The target is a Peptidase S74 domain-containing protein from Bacillales; the sequence shown may be only one domain of it.

Target sequence: MKKVGRKIYYDRVTGNVLVDTGERSGEVIETTQEGDFASYGALAERIPETVGVLHLEFGQYAADFTACNGYRVDIKGEEPILVFSYPNPSHTAEPVYQKPLTLQVAEQQRLIDELKLSLSDLQNKMKE

Starting binder, a minibinder of 89 residues: DEQNENFKLVKINMKYVQSVLEVLENGDKEKFKKMIEIGAEMLELSEKYNELIKKAVEEGDVEKAKKYMDEEYKEHKKLREKVEKILSQ

Computed backbone of the complex, before any changes:
């Protein structure tokens, strides 16, 4: 059983998603980028240098994809990252994009782990 | 914008660690014990809310996740107030 994650092809100038290849499993093979440019109409008319790609692992951001009402690529930083808009009860006309909530949870766990180490070190210093 | 919650908690953690270092430099063992107790409360608070937020996200309940994030920040601010009182004594 093979599991293939998403490829997110996006416009390198705008960050808009052009193609999301989706997740696949079973008797599947990973497609090549060259093959995708030949197969997807949204890519076939593009100059490859104008299109970026994000490779996701199978299951990566699954909860975010389920919960979101939109996603795009944030191209303003050093590395392009996938960002999501989620339903907003305040009925704003424009979507607000943010880091995946699942990623935010993982980053919080890292902060917890760092604080644990800092406290352990500080407790040892007092005993000296 | 997209780093608001993590940024707020990072700042609180950094200020807390710096405050404990200050207490250590003064050699105040009684304040140090109180600070470590607050640190344990901060960790317990963070672990509780991170799990609640994780579950809310997995359920697709973004509104609940954001509510927990707001609650967590407010609780951390209360613990920071306790730190400030200790430092002022």
């Amino acid at each position: 059983m093979k599991k293939v994650g998403r490829k997110i092809y996006y416009d390198r100038v705008t960050g808009n998603v052009l193609v999301d290849t989706g997740e696949r499993s079973g008797e599947v093979i990973e497609t090549t980028q060259e093959g995708d440019f030949a197969s997807y109409g949204a890519l076939a008319e593009r100059i490859p240098e104008t299109v970026g790609v994000l490779h996701l692992e199978f299951g990566q951001y699954a909860a975010d994809f389920t919960a979101c009402n939109g996603y795009r690529v944030d191209i303003k930083g050093e590395e392009p990252i996938l960002v999501f808009s989620y339903p907003n009860p305040s009925h704003t006309a424009e979507p607000v994009y943010q880091k995946p909530l699942t990623l935010q949870v993982a980053e919080q766990q890292r902060l917890i782990d760092e604080l644990k180490l800092s406290l352990s070190d500080l407790q040892n210093k007092m005993k000296e | 914008d997209e780093q608001n919650e993590n940024f707020k908690l990072v700042k609180i953690n950094m200020k807390y660690v710096q405050s404990v270092l200050e207490v250590l430099e003064n050699g105040d063992k009684e304040k140090f014990k109180k600070m470590i107790e607050i640190g344990a409360e901060m960790l317990e608070l963070s672990e509780k809310y991170n799990e609640l937020i994780k579950k809310a996200v997995e359920e697709g309940d973004v509104e609940k996740a954001k509510k927990y994030m707001d609650e967590e920040y407010k609780e951390h601010k209360k613990l920071r107030e306790k730190v400030e009182k200790i430092l002022s004594q």

Every structure and every effect on binding described here was computed, not measured in a laboratory.

## Round 1: Val17, Leu24, Ser46 and Glu47

The first round makes four edits: threonine in place of Val17, serine in place of Leu24, glutamine in place of Ser46 and aspartate in place of Glu47. On helix 1, Val17 lightly meets the target's Leu115, Ser118 and Leu122, while Leu24 rests on its Leu122 and Met126. On helix 2, Ser46 and Glu47 both touch target Ile112, and Glu47 also forms a salt bridge with target Lys116.

The set comes out behind in the prediction, so the starting binder remains the working design. Thr17 and Ser24 keep only faint contacts. Asp47 holds the salt bridge but loses Ile112, and Gln46 still reaches Ile112. A likely reason is that smaller or more polar side chains cover this oily stretch less well.

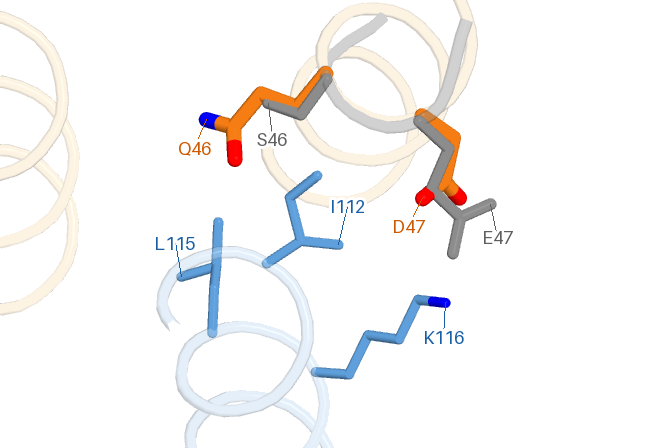
Aspartate in place of Glu47 and glutamine in place of Ser46, near target Ile112, Leu115 and Lys116; the old side chains are gray, the new ones orange and the target's residues blue. Only one of the repeated predictions is pictured each time, with dashes for its possible hydrogen bonds; only those that persist from model to model count as bonds in the text.

## Round 2: Val10, Asn13, Asn50 and Val62

Here leucine replaces Val10, phenylalanine replaces Asn13, glutamine replaces Asn50 and leucine replaces Val62. Val10 sits against target Leu111, and Asn13 lightly meets Leu111 and Leu115. Asn50, on helix 2, hydrogen-bonds to target Gln109 and to the backbone of Val105, and also touches Ile112. Val62, on helix 3, lies against target Tyr86 and Leu101.

Together the edits are expected to reduce affinity, and none is kept. That is not for want of contacts: Phe13 presses on Leu111 and Leu115, and Leu62 reaches Ala63, Asp64, Ala67 and Leu101. However, Gln50 loses its hydrogen bond to Gln109, and Leu62 loses Tyr86. Larger side chains may force neighbors to readjust, though the contacts don't settle the matter.

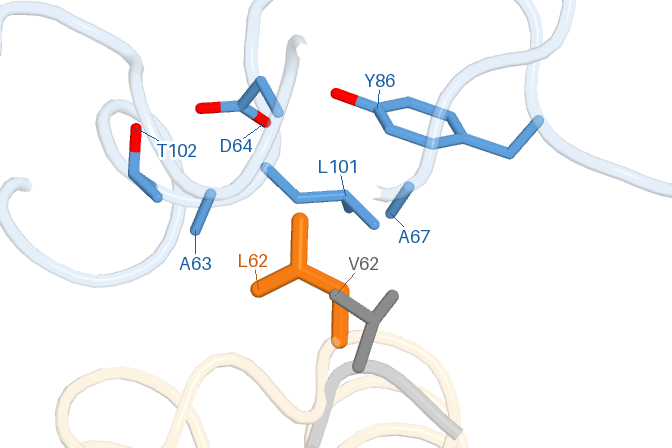
Leucine in place of Val62, with the old binder laid onto the new pose and target Ala63, Asp64, Ala67, Tyr86, Leu101 and Thr102 drawn.

## Round 3: Ile36 and Asn50

Two arginines go onto helix 2, in place of Ile36 and Asn50. Ile36 rests on target Gln123. Asn50 has the hydrogen bonds to Gln109 and the Val105 backbone, plus the contact with Ile112.

The pair is predicted to be severely harmful, and the working design is unchanged. The model can't place this variant reliably, so there are no new contacts to read. Two long, positively charged side chains probably fit poorly where an oily and a small polar residue had been, but the edits can't be judged separately.

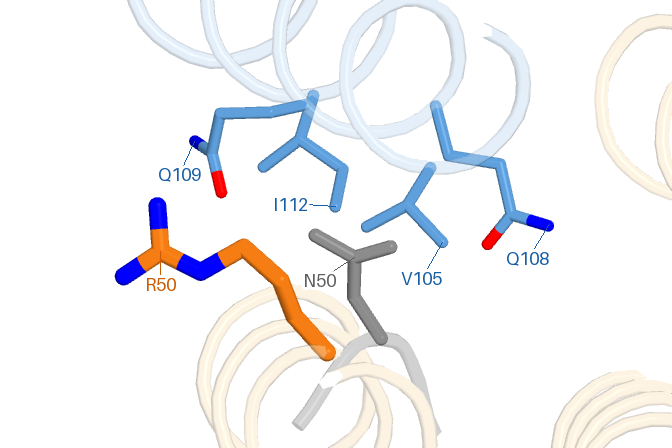
Arginine in place of Asn50, with target Val105, Gln108, Gln109 and Ile112 drawn.

## Round 4: Asn4 and Lys66

This round puts aspartate in place of Asn4, in the loop before helix 1, and glutamine in place of Lys66, on helix 3. Asn4 has no lasting contact with the target; Lys66 only grazes target Gln98.

The pair is predicted to be helpful, and both edits enter the working design. Asp4 still makes no steady contact, while Gln66 lightly meets target Pro87 and Gln98. Elsewhere, the binder's Asn6 and Glu72 gain hydrogen bonds, to the backbone of target Gln104 and to target Gln108. Both edits make the binder more negative, which may suit the nearby target Lys99, but no variant separates them.

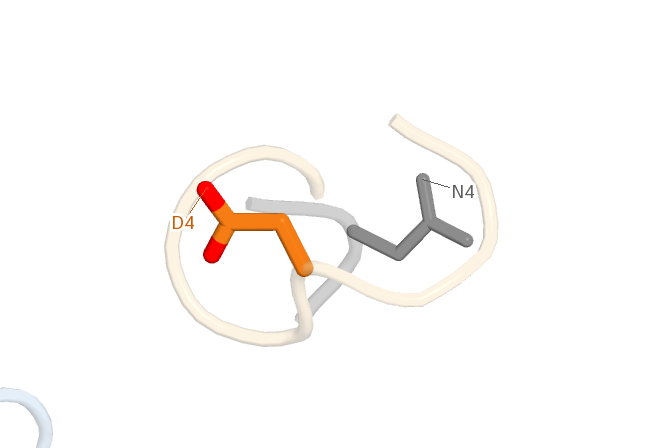
Aspartate in place of Asn4, with no target residue close enough to be drawn.

## Round 5: Phe32, Leu43, Glu47 and Lys54

Four edits fall on helix 2: leucine in place of Phe32, isoleucine in place of Leu43, arginine in place of Glu47 and aspartate in place of Lys54. Phe32 covers target Leu122 and Met126. Leu43 sits among Leu115, Lys116 and Leu119, Glu47 pairs with Lys116 and touches Ile112, and Lys54 lies on Val105.

This combination falls far behind in the prediction, and all four edits are dropped. No dependable pose emerges. One plausible contributor is charge: arginine at 47 would face target Lys116 with a like charge instead of an opposite one.

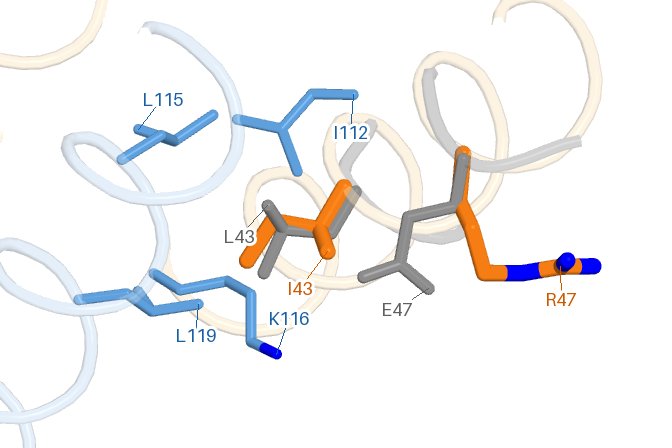
Isoleucine in place of Leu43 and arginine in place of Glu47, with target Ile112, Leu115, Lys116 and Leu119 drawn.

## Round 6: Gln3 and Leu43

Phenylalanine takes the place of Gln3, a loop residue without steady target contact, and glutamate takes the place of Leu43, which nestles among target Leu115, Lys116 and Leu119.

The two edits are expected to reduce affinity greatly, and the working design stands. Phe3 finds no steady contact either. Glu43 keeps Lys116 but lets go of both leucines. The likely cost is a charged group where an oily one had been; the attraction to Lys116 doesn't appear to make up for it.

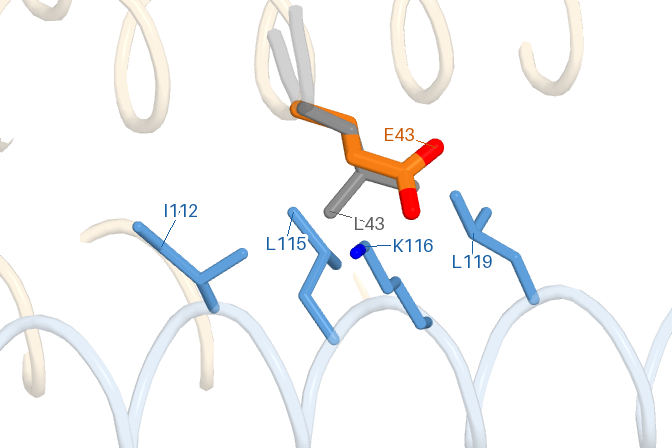
Glutamate in place of Leu43, with target Ile112, Leu115, Lys116 and Leu119 drawn.

## Round 7: Leu43 and Val57

Now methionine replaces Leu43 and alanine replaces Val57. Leu43 has its usual three target neighbors, Leu115, Lys116 and Leu119. Val57, near the end of helix 2, rests on target Leu101.

Modest as the swaps look, they are predicted to be very harmful, and neither is adopted. The model again gives no trustworthy pose. Alanine offers less oily surface than valine, and methionine is more flexible than leucine, so either could weaken the fit; the data don't say which matters more.

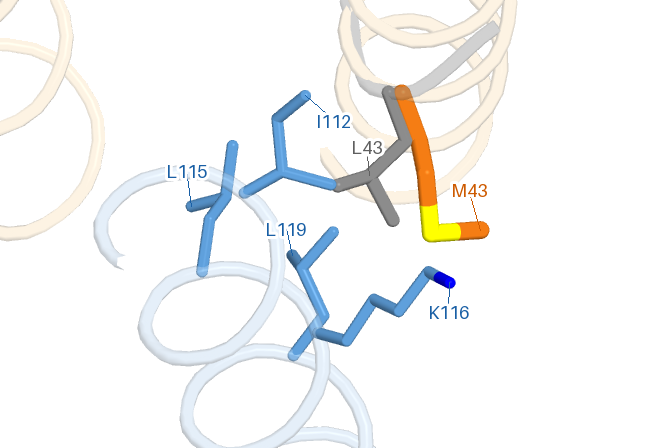
Methionine in place of Leu43, laid onto the earlier design's pose, with target Ile112, Leu115, Lys116 and Leu119 drawn.

## Round 8: Phe32 and Val57

Tyrosine in place of Phe32 adds a hydroxyl to the ring that covers target Leu122 and Met126. Glutamate in place of Val57 puts a negative charge where the binder had touched target Leu101.

The pair comes out far behind in the prediction, leaving the working design as it was. Tyr32 hydrogen-bonds to the backbone of Leu122 and still meets Met126, but no longer lies on the Leu122 side chain. Glu57 moves from Leu101 to Thr102 and Val105. Exchanging oily contact for polar or charged groups is a reasonable suspect at both positions.

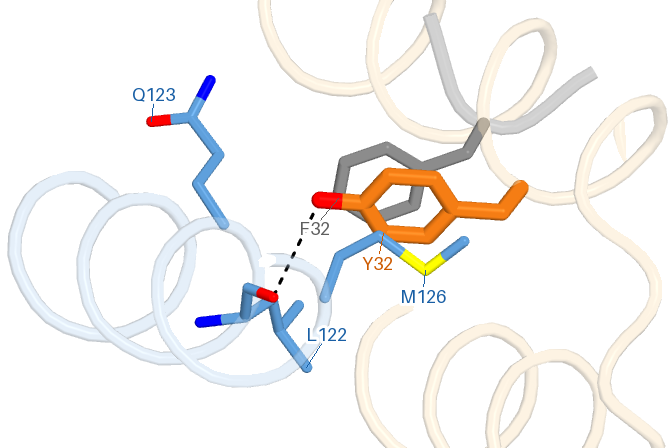
Tyrosine in place of Phe32, with target Leu122, Gln123 and Met126 drawn.

## Round 9: Ile36 and Ile53

Phenylalanine replaces Ile36, which rests on target Gln123, and valine replaces Ile53, which lightly meets target Val105 and Gln108. Both sites are on helix 2.

The prediction barely moves: the edits look harmless, and they are not carried forward. Phe36 spans Leu119 as well as Gln123, and Val53 settles on Val105. Meanwhile the binder's Asn50 exchanges its hydrogen bond to Gln109 for one to the Val105 backbone. The broader reach of the aromatic ring may be offset by changes like this one.

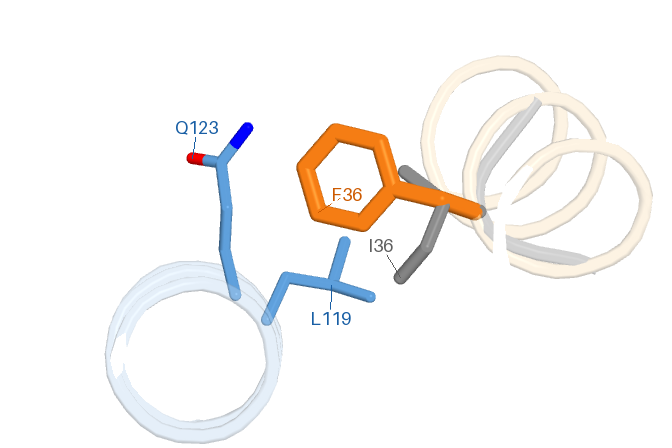
Phenylalanine in place of Ile36, with target Leu119 and Gln123 drawn.

## Round 10: Gln3, Val17, Phe32 and Ile53

The edits are glutamate in place of Gln3, isoleucine in place of Val17, methionine in place of Phe32 and tyrosine in place of Ile53. Gln3 has no steady contact, and Val17 lightly meets target Leu115 and Ser118. Phe32 covers Leu122 and Met126, and Ile53 brushes Val105 and Gln108.

This set is predicted to be harmful, so the working design keeps its original residues. Met32 gains Lys125 while holding Leu122 and Met126, and Tyr53 sits more firmly on Val105 and Gln108. Ile17, however, turns to target Glu114, a charged neighbor that offers an oily side chain little. Binder Tyr16 also loses Leu119. Local gains evidently don't guarantee a better whole.

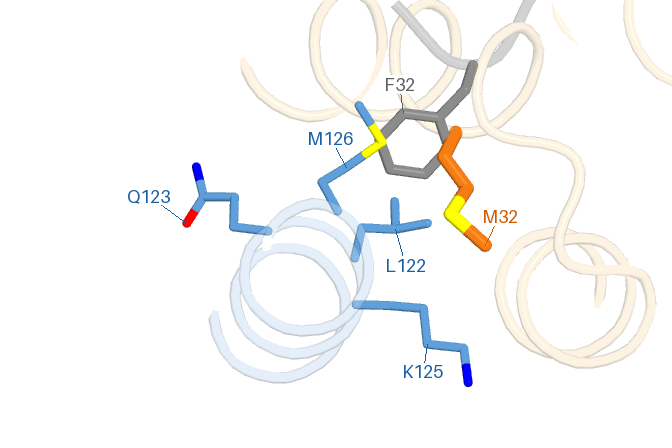
Methionine in place of Phe32, with target Leu122, Gln123, Lys125 and Met126 drawn.

## Round 11: Leu21, Leu24, Ile36 and Glu72

Alanine replaces Leu21, arginine replaces Leu24, valine replaces Ile36 and leucine replaces Glu72. Leu21 grazes target Leu122, Leu24 rests on Met126, Ile36 touches Gln123, and Glu72 hydrogen-bonds to Gln108.

Overall the change is predicted to be neutral, and the working design carries on without it. Ala21 loses contact, Leu72 only skims Gln108, and Arg24 lies near target Lys125, which has the same charge. Against that, Val36 and the binder's Lys33 both reach Met126. These gains may balance the losses, though the contacts can't prove it.

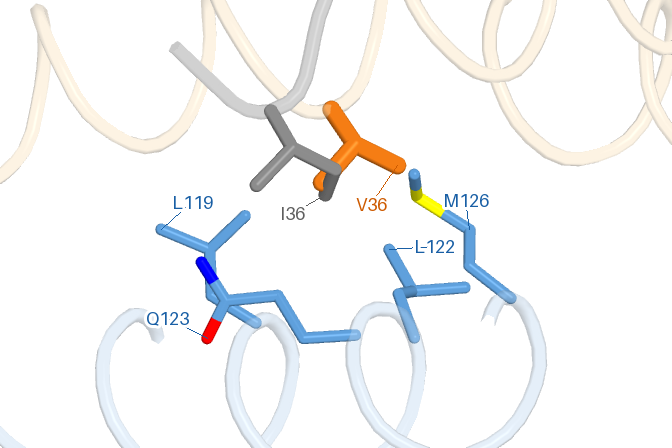
Valine in place of Ile36, with target Leu119, Leu122, Gln123 and Met126 drawn.

## Round 12: Val10 and Asn50

Alanine takes the place of Val10, which lies on target Leu111, and histidine takes the place of Asn50, which touches target Gln108 and Ile112 and hydrogen-bonds to Gln109.

The pair is expected to enhance affinity, and both edits join the working design. Ala10 barely grazes Leu111, but binder Asn6 now rests there. His50 meets Val105, Gln108, Gln109 and Ile112, with hydrogen bonds to both glutamines. Histidine's ring can offer both polar groups and a flat surface, which seems to suit this mixed patch, although the two edits were never tested apart.

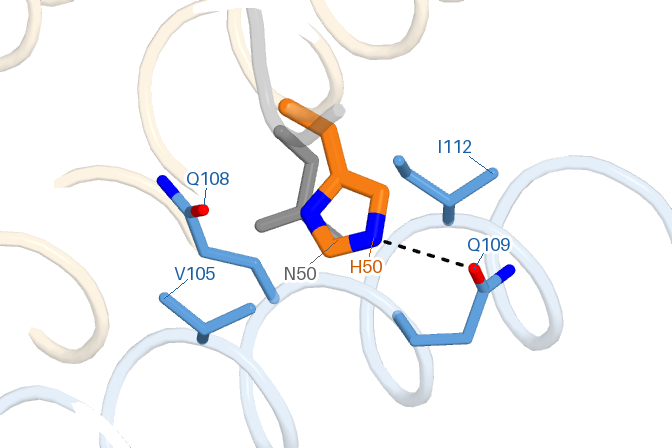
Histidine in place of Asn50, with target Val105, Gln108, Gln109 and Ile112 drawn.

## Round 13: Val20 and Leu43

Arginine replaces Val20, which sits on target Leu122 from helix 1. Phenylalanine replaces Leu43, with its contacts to Leu115, Lys116 and Leu119.

These edits are predicted to be strongly harmful, and neither is retained. Arg20 still touches Leu122 and gains a hydrogen bond to target Ser118. Phe43 moves to Ile112 and Lys116, leaving both leucines. Three helix 1 residues, Asn13, Tyr16 and Leu21, lose contacts too. The bulkier side chains probably disturb how the helices lie on the target.

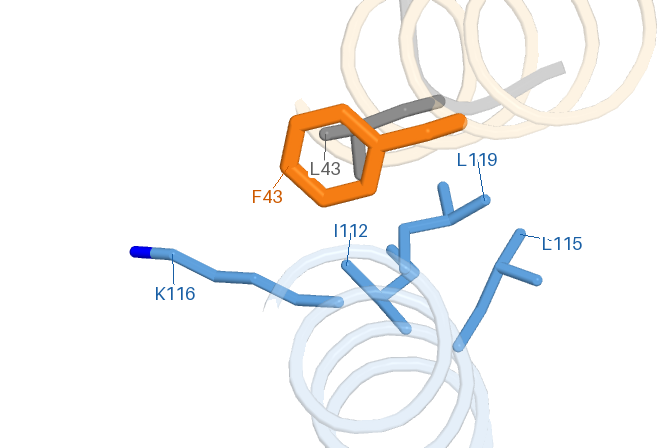
Phenylalanine in place of Leu43, with target Ile112, Leu115, Lys116 and Leu119 drawn.

## Round 14: Lys54 and Met69

Arginine in place of Lys54 preserves the positive charge of a helix 2 residue lying on target Val105. Phenylalanine in place of Met69 changes a helix 3 residue that lightly meets target Leu101 and Gln104.

The result is level with the working design, which stays in place. Arg54 still lies on Val105, as might be expected of a similarly long, positively charged side chain. Phe69 settles on Gln108 instead of its former neighbors, a shift with no clear predicted benefit.

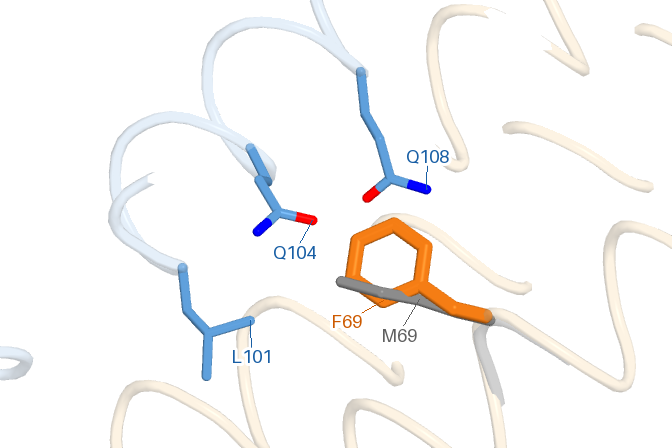
Phenylalanine in place of Met69, with target Leu101, Gln104 and Gln108 drawn.

## Round 15: Gly39 and Lys54

Tyrosine replaces Gly39, which skims target Leu119 from helix 2, and histidine replaces Lys54, which lies on target Val105.

The variant comes out behind in the prediction, and the edits are set aside. Tyr39 gains Leu119 and Leu122, and His54 keeps Val105, yet the whole binder shifts on the target. Asn6 loses its contact with Leu111, and Asn13 loses Leu115. Replacing glycine, which has no side chain, with a large ring probably pushes the helices into a less favorable position.

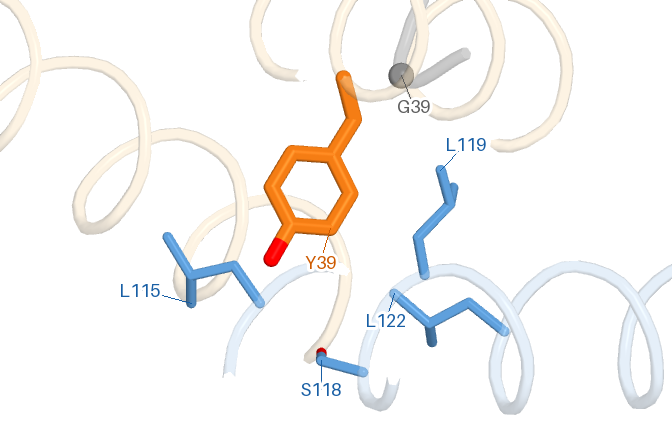
Tyrosine in place of Gly39, with target Leu115, Ser118, Leu119 and Leu122 drawn.

## Round 16: Gln18, Ile36, Asp70 and Lys77

Four edits come together: tyrosine in place of Gln18, serine in place of Ile36, glutamate in place of Asp70 and serine in place of Lys77. Only Ile36 has a steady target contact, with Gln123.

The set is predicted to make essentially no difference, and the working design is left alone. Ser36 replaces the oily contact with a hydrogen bond to Gln123, a fair match for a polar neighbor. The other three new residues remain clear of the target, which fits their apparent lack of effect.

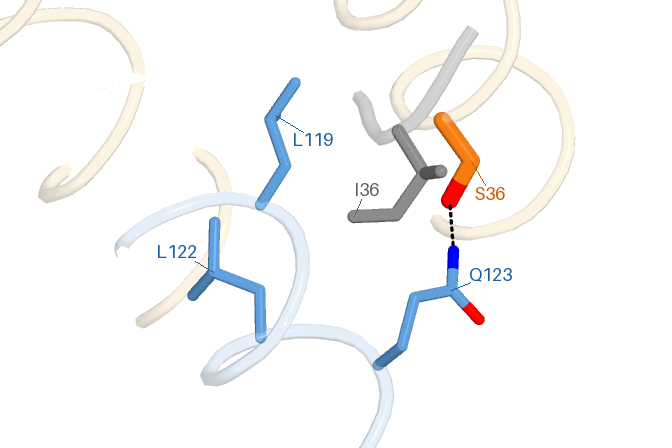
Serine in place of Ile36, with target Leu119, Leu122 and Gln123 drawn.

## Round 17: Asp4, Phe32, Ile53 and Met69

Phenylalanine replaces Asp4, tyrosine replaces Phe32, asparagine replaces Ile53 and phenylalanine replaces Met69. In the current model Asp4 forms a salt bridge with target Lys99, though it also lies near the like-charged Glu107. Phe32 covers Leu122 and Met126, while Ile53 and Met69 make only light contacts.

As a group, these edits are expected to reduce affinity, so Asp4 and the others stay. Phe4 touches Gln98, Lys99 and Gln104, Asn53 bonds to Gln108, and Phe69 spreads over four target residues. But the salt bridge is gone, Tyr32 has lost Leu122, and Ile36, Lys54 and Val57 each drop a contact. The lost charge pairing may contribute, alongside these wider changes.

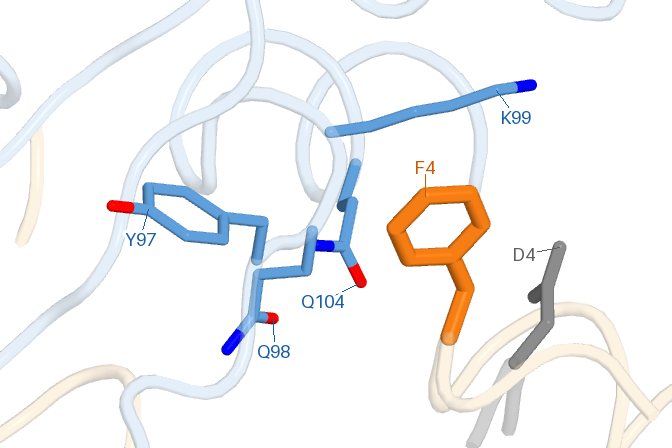
Phenylalanine in place of Asp4, with target Tyr97, Gln98, Lys99 and Gln104 drawn.

## Round 18: Tyr16, Val20, Met35 and Met69

Threonine replaces Tyr16, alanine replaces Val20, leucine replaces Met35 and isoleucine replaces Met69. Tyr16 rests on target Leu119 and Val20 on Leu122. Met35 has no steady contact, and Met69 lightly meets Leu101 and Gln104.

The prediction puts this variant behind, and the working design persists. Thr16 and Ile69 touch nothing steadily, and Ala20 only grazes Leu122. The salt bridge from Asp4 disappears as well. Trimming two side chains on helix 1 likely uncovers part of the target's oily surface.

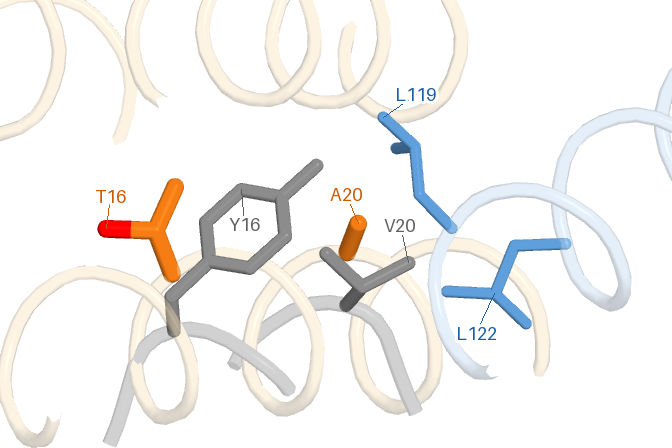
Threonine in place of Tyr16 and alanine in place of Val20, with target Leu119 and Leu122 drawn.

## Round 19: Glu5, Ile36, Glu63 and Met69

The edits are lysine in place of Glu5, phenylalanine in place of Ile36, isoleucine in place of Glu63 and leucine in place of Met69. Glu5 has no steady contact, Ile36 touches target Gln123, Glu63 lies on Pro89, and Met69 lightly meets Leu101 and Gln104.

Together they come out ahead in the prediction, and all four are carried forward. Phe36 covers Leu119 and Gln123, Ile63 rests on Pro87 and Pro89, and Leu69 keeps its light contacts and adds Gln108. Gln66, already in the design, gains a hydrogen bond to the Pro87 backbone. An oily side chain at 63 plausibly suits the two prolines better than a charged one, but credit can't be divided among the four.

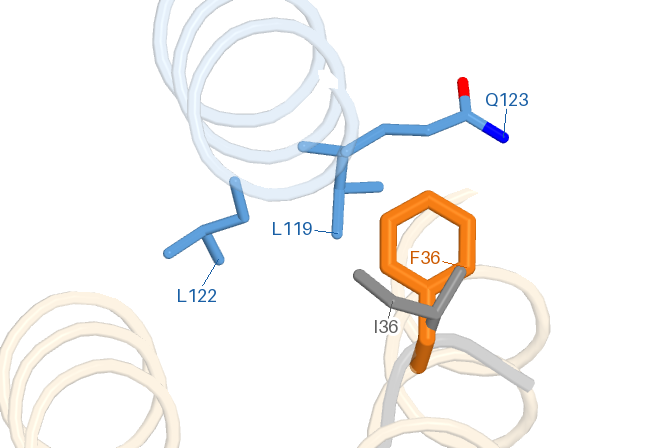
Phenylalanine in place of Ile36, with target Leu119, Leu122 and Gln123 drawn.

## The final design

The design from round 19 is the overall best, and it is predicted to bind far better than the starting binder.

Final binder: DEQDKNFKLAKINMKYVQSVLEVLENGDKEKFKKMFEIGAEMLELSEKYHELIKKAVEEGDVIKAQKYLDEEYKEHKKLREKVEKILSQ

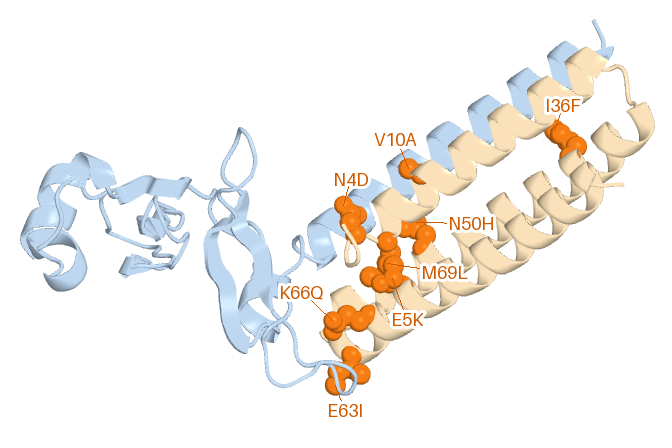
The whole final complex, with the target in pale blue, the binder in pale orange and the side chains that differ from the start shown as orange spheres.

## What this target wants from a binder

The predictions favor an oily core against the target's long helix, centered on Leu115, Leu119, Leu122 and Met126. Leu43 and Phe32 matter most clearly: every replacement tried at either position came out behind, though always alongside other edits. Tyr16, Val20 and Val57 also appear best kept as they are, with the same doubt. Position 36 is more forgiving. Phenylalanine, valine and serine were all tolerated in some combination, whereas arginine appeared in a variant that did very badly.

Around that core, polar and charged groups need matching partners. Glutamate at 47 suits target Lys116, aspartate at 4 can pair with Lys99, and histidine at 50 suits the patch formed by Val105, Gln108, Gln109 and Ile112. Near Pro87 and Pro89, isoleucine at 63 and glutamine at 66 belong to the favored design. Position 54 lies on Val105 and accepted arginine in place of lysine.

What the predictions advise against is placing charge in the oily core, trimming the side chains that cover it, or forcing bulk into tight places such as Gly39. They also suggest caution about counting contacts, since several variants gained neighbors and still fell behind. The safest course is to protect the core, refine its edges and test promising edits one at a time.